A nanobody against a Streptomyces receiver domain

The starting design is a nanobody modelled with its binding loops against a helical face of a cyclic-phosphate processing receiver domain-containing protein from Streptomyces. All structures and binding effects here are model predictions, not experimental findings.

Target sequence: MAGLYIDDLRNPQQPLDIARNSQEAINYVKQNGCPSYISFDHDLGGDDTAMNFVKWLVEYDMDQNGTVIPENFDFNVHSAN

Starting nanobody: QVQLVESGGGLVQAGGSLRLSCTASGRTEGLYIIAWFRQAPGKERDRVSAINMESGKPWYHDSVKGRFTISRDNAKNTVYLQMNSLKPEDTAVYYCAAIEISPGEISLRYLYWGQGTQVTVSS

Here is the predicted structure of the unmutated complex.
Amino acid sequence: MAGLYIDDLRNPQQPLDIARNSQEAINYVKQNGCPSYISFDHDLGGDDTAMNFVKWLVEYDMDQNGTVIPENFDFNVHSAN
Amino acid sequence: QVQLVESGGGLVQAGGSLRLSCTASGRTEGLYIIAWFRQAPGKERDRVSAINMESGKPWYHDSVKGRFTISRDNAKNTVYLQMNSLKPEDTAVYYCAAIEISPGEISLRYLYWGQGTQVTVSS
């Protein structure tokens, strides 16, 4: 299962790829495509949030004619603690 | 919590024009993308145009580029689709839909949908 875990501090319990901030997540998607699963922390340190990444992803998918986000895509917002 | 209402559909001859409106009501502050989709009988629902409500940046499917123009009026919470040079293949039910991205609702899908407005282009 291809999946990405976005969190500035914590590691996933599942074998997911890791991004530590929104820019790393953006780079991941540009290099690897959008995974079928993303779990992200709402707060990614400083002014960086999951909303920054999600806004980028939606616009990127639109710019690429809807071909980026897979049809079976699922996501989770994991909270601290 | 968000309702979308389309208007402006109708019957028009090929080469004609129509202007569709999509008015949003309720908790509208987090609407990030508003888009127009269309569905003809026996076909899948396809995205025709969209607008980023934060930046105002438009998007158009290649089949309508140069003929359709999307715009917004933030004071009225309304998005318009100006459809010019209409063709019989533009015949469909047109839906407006929205993606919400806010602290209380993060969605990567079109969460809110209107009931649709029929556009019929006769040859």

Residues are numbered sequentially along each chain, without an antibody numbering scheme. The nanobody's CDR3 loop covers a hydrophobic patch that includes target Met51, Val54, Phe73 and Phe75. CDR1 lies against target Lys55, Val58 and Met62, while CDR2 forms salt bridges with target Lys55, Glu59 and Asp63. Each trial alters the current lead, initially this design, and is judged against it.

How does p.Ala50Lys with p.Pro103Ala look for binding? Poor: predicted binding deteriorates. In CDR2, Lys50 gains a salt bridge to target Asp61, but the binder's Ile33 and Arg47 lose target Met62. In CDR3, Ala103 only grazes target Met51, where proline rested. Lost nonpolar contact may outweigh the new charge pair.

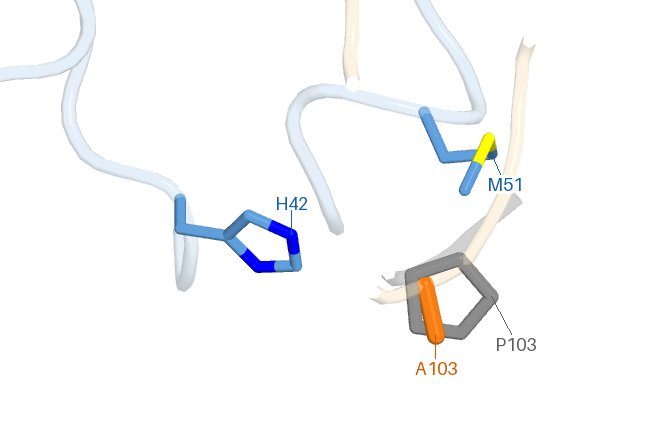
The p.Pro103Ala substitution near target His42 and Met51, with the old side chain gray, the new one orange and target residues blue. The close-ups each come from a single predicted structure, whose polar contacts are dashed; the description keeps to bonds found in a majority of the models.

Is p.Ser102Trp with p.Leu108Ser affinity-enhancing, affinity-reducing or neutral? Affinity-reducing, the model says. Both sit in CDR3, where Trp102 hardly reaches target Met51, much like the serine before it. Leu108 lay against target Val54, Leu57, Phe73 and Phe75, whereas Ser108 only brushes Ile69 and Phe73. A hydroxyl may suit this greasy patch badly, though the tryptophan could also be responsible.

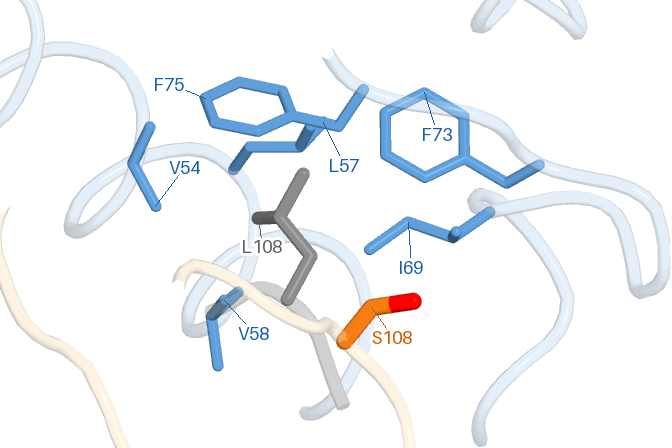
The p.Leu108Ser substitution beside target Val54, Leu57, Phe73 and Phe75.

Would p.Leu108Ala hurt how the binder sticks? No, it is predicted to help, and it becomes the current lead. Of leucine's partners, alanine keeps only target Phe73, and the binder's Lys57 loses its salt bridge to target Glu59. However, binder Ala50 now meets target Met62, and binder Ile99 meets target Val58. A small nonpolar residue may let the rest of the nanobody settle better.

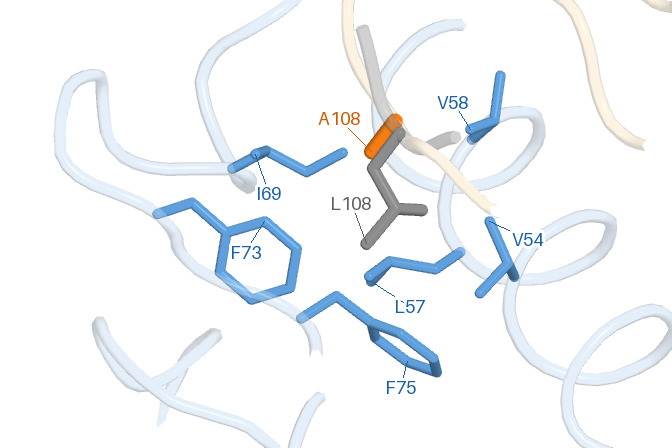
The p.Leu108Ala substitution beside target Val54, Leu57, Phe73 and Phe75.

Is the effect of p.Tyr32Phe on affinity positive, negative or null? Essentially null in the prediction. Without its hydroxyl, this CDR1 ring keeps target Lys55 and adds Val58, while the contacts just gained by binder Ala50 and Ile99 disappear. The hydroxyl seems dispensable, but the lead keeps tyrosine.

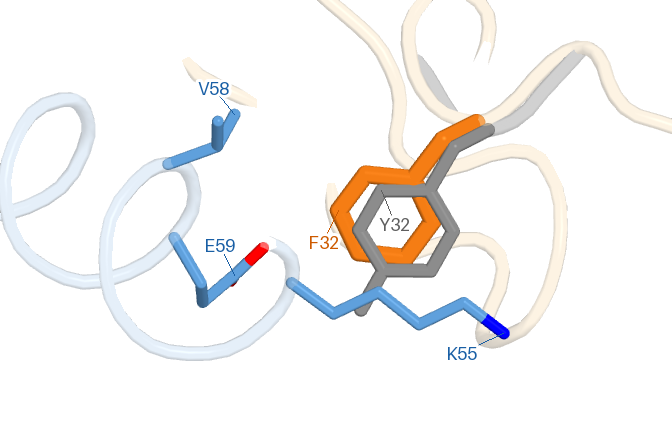
The p.Tyr32Phe substitution near target Lys55, Val58 and Glu59.

What are the prospects for p.Tyr32Asn with p.Ile101Tyr? Very poor: modelled binding deteriorates sharply. Asn32 trades target Lys55 for Val58, and in CDR3, Tyr101 touches the same target Met51, Val54 and Lys55 as isoleucine did. Losing one ring or crowding the helix with another could be costly, but this pair cannot separate the two.

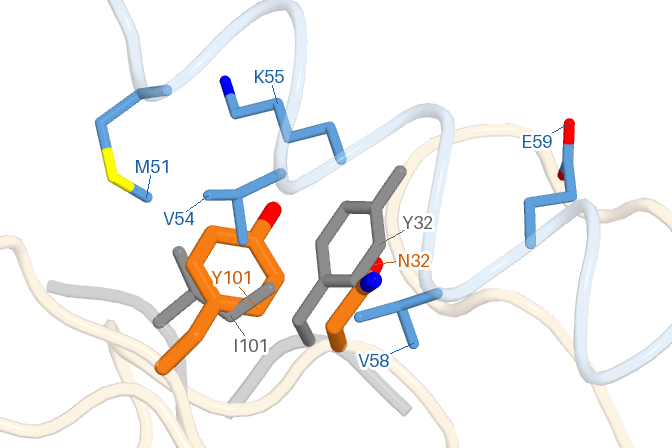
The p.Ile101Tyr and p.Tyr32Asn substitutions along target Met51, Val54, Lys55, Val58 and Glu59.

How should p.Ala50Val be classed for affinity? As neutral, by prediction. Valine keeps alanine's contact with target Met62, while binder Ile33 loses that methionine and salt bridges form to target Asp61 and Glu59. There appears to be room for a slightly larger side chain, but no reward, and Ala50 stays.

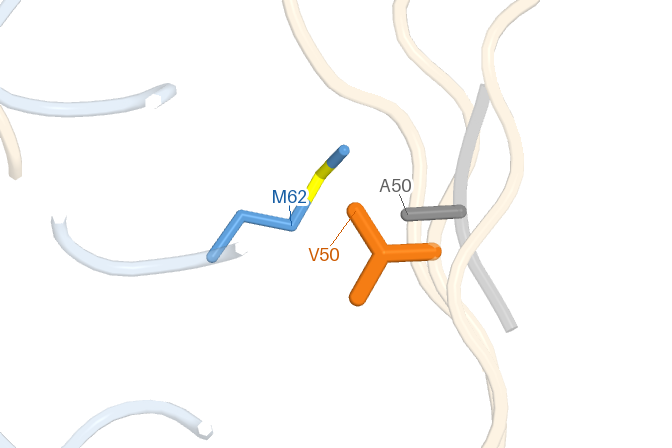
The p.Ala50Val substitution beside target Met62.

Would p.Tyr32Ser with p.Ile99Leu weaken the hold on the target? Yes, it is predicted to. Ser32 gives up target Lys55 and scarcely reaches Val58, which Leu99 in CDR3 still touches. The whole nanobody shifts, pulling its Ile106 off target Met51 and Val54 and its Ala108 off target Phe73. That loosened CDR3 plausibly explains the decline.

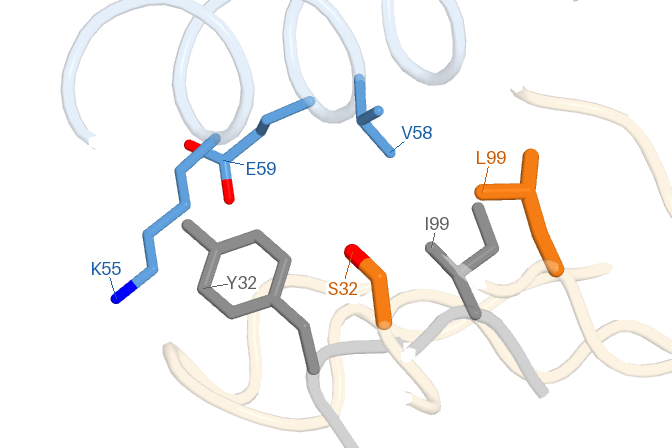
The p.Tyr32Ser and p.Ile99Leu substitutions near target Lys55, Val58 and Glu59.

Is the effect of p.Tyr32Leu with p.Ile33Val positive, negative or null? The computed effect is negative. Leu32 reaches target Lys55 and Val58, but its shorter CDR1 neighbour Val33 loses Val58 and keeps only Met62. Binder Pro103 also leaves target Met51. Leucine may be an imperfect stand-in for a flat ring, though neither substitution is isolated here.

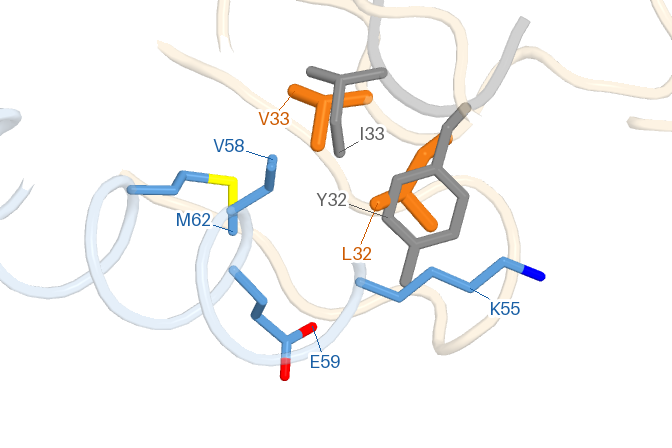
The p.Tyr32Leu and p.Ile33Val substitutions near target Lys55, Val58, Glu59 and Met62.

How does p.Tyr32Phe with p.Ile101Val look? Unremarkable, with predicted binding about unchanged and the lead retained. Phe32 spreads across target Lys55, Val58 and Glu59, while Val101 keeps target Met51 and Lys55 but falls short of Val54. Position 101 seems to tolerate a smaller branched residue.

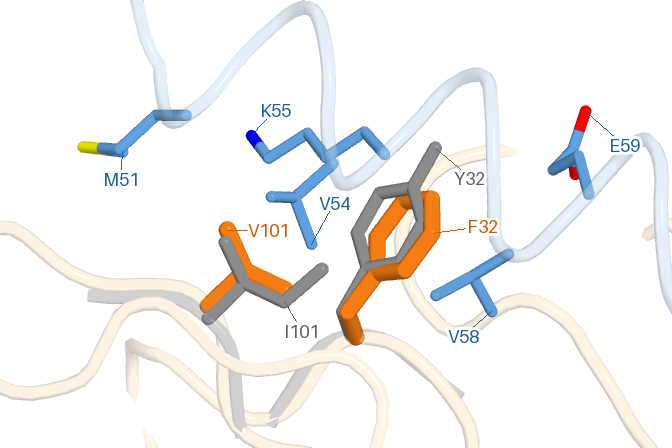
The p.Ile101Val and p.Tyr32Phe substitutions along target Met51, Val54, Lys55, Val58 and Glu59.

Does p.Ser107Asp enhance affinity, reduce it or leave it alone? It reduces predicted affinity. This CDR3 serine only skimmed target Val54 and Val58. Aspartate lies against target Phe75, and binder Ala108 and Ala50 lose target Phe73 and Met62, respectively. A charge is probably unwelcome beside so nonpolar a surface.

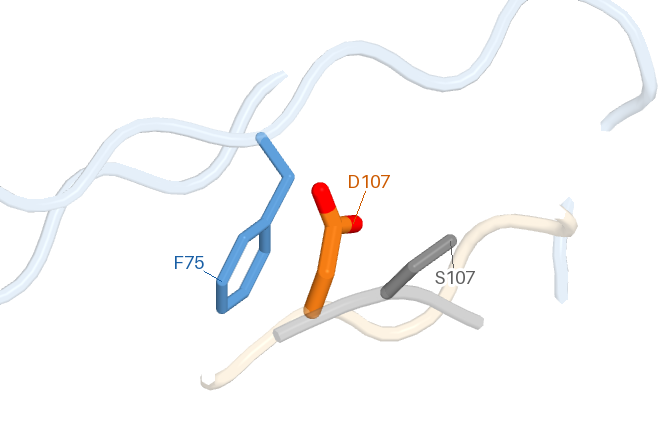
The p.Ser107Asp substitution beside target Phe75.

Would p.Lys57Ser hurt binding? No, the model expects no real effect. The CDR2 lysine formed a salt bridge with target Asp63, whereas serine finds no lasting partner. That bridge apparently adds little, as is common for charge pairs exposed to water. The lead keeps its lysine.

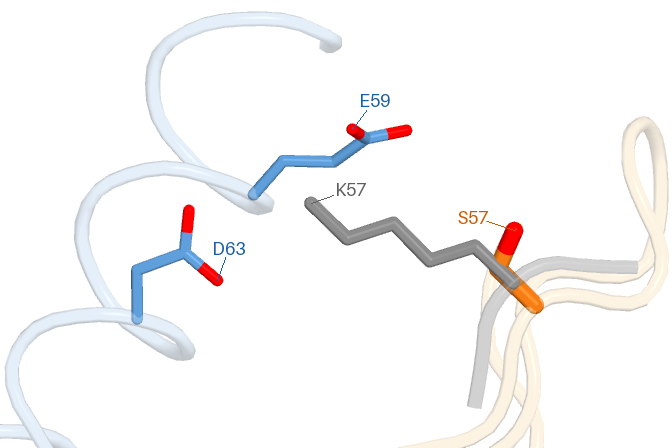
The p.Lys57Ser substitution near target Glu59 and Asp63.

Is p.Ile99Tyr with p.Ile106Val positive, negative or null for affinity? Strongly negative, as modelled. Tyr99 still touches target Val58. Val106 keeps target Val54 and Phe75 but loses Met51, as does binder Pro103. Uncovering that methionine may contribute, as may the bulky tyrosine, but the contacts do not fully explain so large a drop.

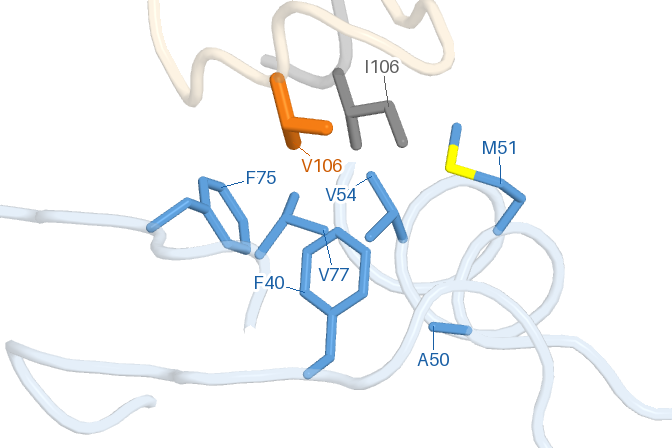
The p.Ile106Val substitution among target Phe40, Met51, Val54 and Phe75.

What is the outlook for p.Ile33Val with p.Ser102Gly? Much the same predicted binding, so neither is kept. Val33 again retains target Met62 and loses Val58, and Gly102, like serine, hardly meets target Met51. Since Val33 is tolerated here, Leu32 becomes the likelier cause of the earlier CDR1 pair's decline.

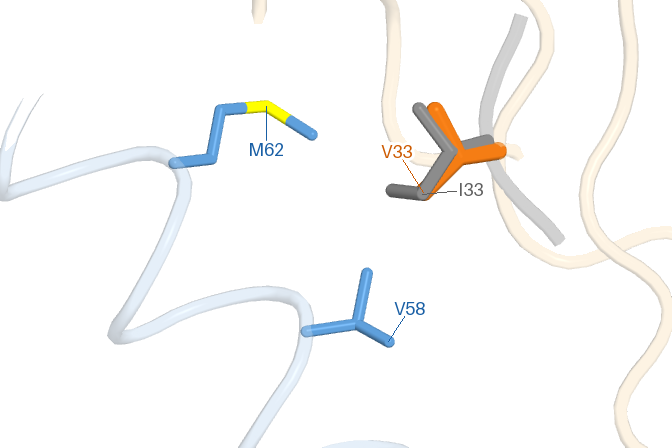
The p.Ile33Val substitution beside target Val58 and Met62.

Which affinity class does p.Ile101Trp fall into? It is predicted to be strongly affinity-reducing. Tryptophan touches the same target Met51, Val54 and Lys55 as isoleucine, but binder Pro103 loses target Met51 and binder Ala108 loses target Phe73. A large ring here probably props CDR3 away from the target, which fits both the tyrosine result and the tolerance of valine.

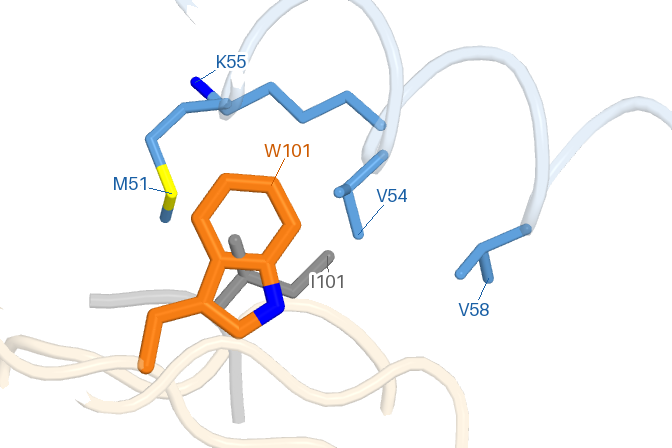
The p.Ile101Trp substitution against target Met51, Val54, Lys55 and Val58.

Would p.Glu54Asp with p.Ser107Ile hurt binding? Yes, according to the model. In CDR2, the shorter Asp54 preserves the salt bridge to target Lys55, while Ile107 makes no stable contact where serine brushed the helix. The contacts offer little explanation, although both replacements of Ser107 appear in designs that fare worse.

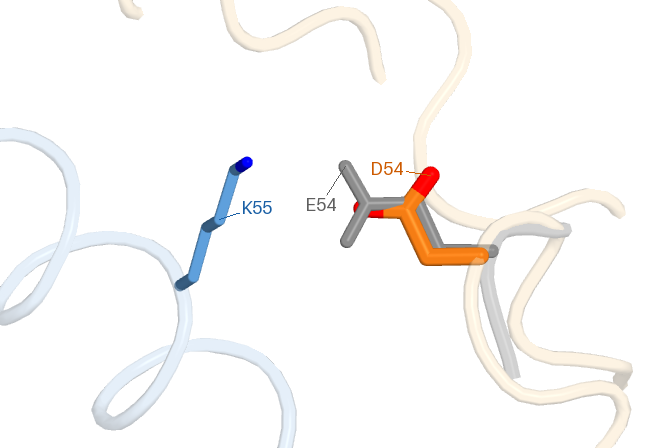
The p.Glu54Asp substitution beside target Lys55.

Is the effect of p.Tyr32Phe with p.Tyr110Phe positive, negative or null? Positive in the prediction, making this the current lead. Phe32 adds target Val58 and Glu59 to Lys55. In CDR3, Phe110 rests against target Met62, where tyrosine had no consistent contact, and binder Trp59 moves its hydrogen bond from the backbone of target Met62 to Asp63. Because p.Tyr32Phe alone was neutral, the gain probably comes from the more hydrophobic ring at 110 or from the combination.

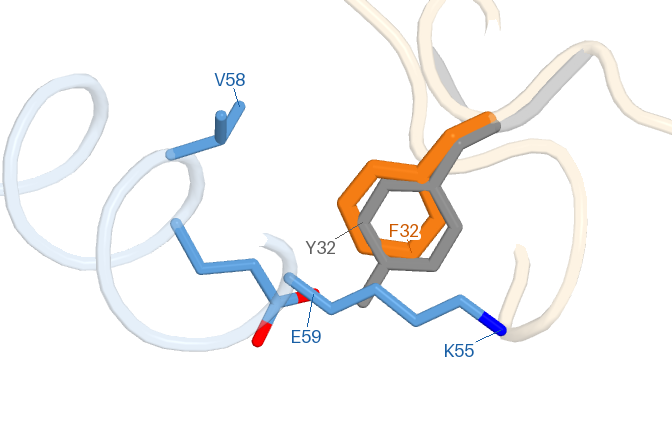
The p.Tyr32Phe substitution against target Lys55, Val58 and Glu59.

The best design overall carries p.Tyr32Phe, p.Leu108Ala and p.Tyr110Phe. It is predicted to bind better than the start, with moderate confidence in the modelled interface.

Final nanobody: QVQLVESGGGLVQAGGSLRLSCTASGRTEGLFIIAWFRQAPGKERDRVSAINMESGKPWYHDSVKGRFTISRDNAKNTVYLQMNSLKPEDTAVYYCAAIEISPGEISARFLYWGQGTQVTVSS

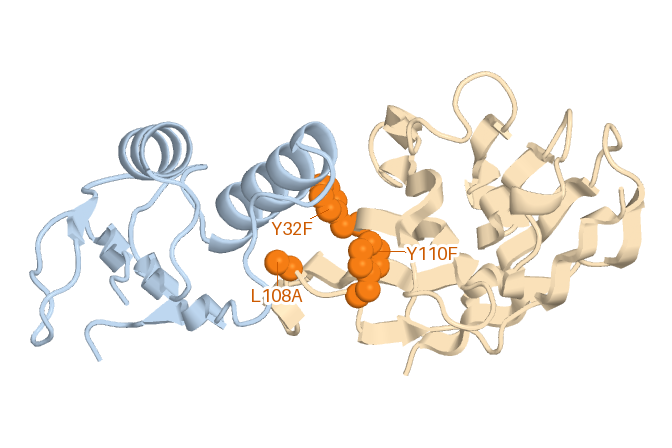
The final complex, with the target pale blue, the binder pale orange and side chains that differ from the start as orange spheres.

For this target, the predictions favor well-fitted nonpolar side chains. The binder's Ile101, Pro103 and Ile106 cover target Met51 and its neighbours, with isoleucine or valine suiting position 101. Beside target Phe73, alanine is preferred to leucine at 108, and binder Arg109 hydrogen-bonds to the target backbone. An aromatic ring at 32 lies over target Lys55, while Ile33, a small residue at 50, Trp59 and Phe110 from the binder surround target Met62.

Among the polar contacts, binder Asn52 and Glu54 pair with target Glu59 and Lys55, while binder Lys57 appears optional and extra salt bridges bring no evident gain. The predictions argue most clearly against large rings at 101 and aspartate at 107. Less certainly, since these came in pairs, they also discourage non-aromatic residues at 32, serine at 108 and substitutions at 99, 103 or 106.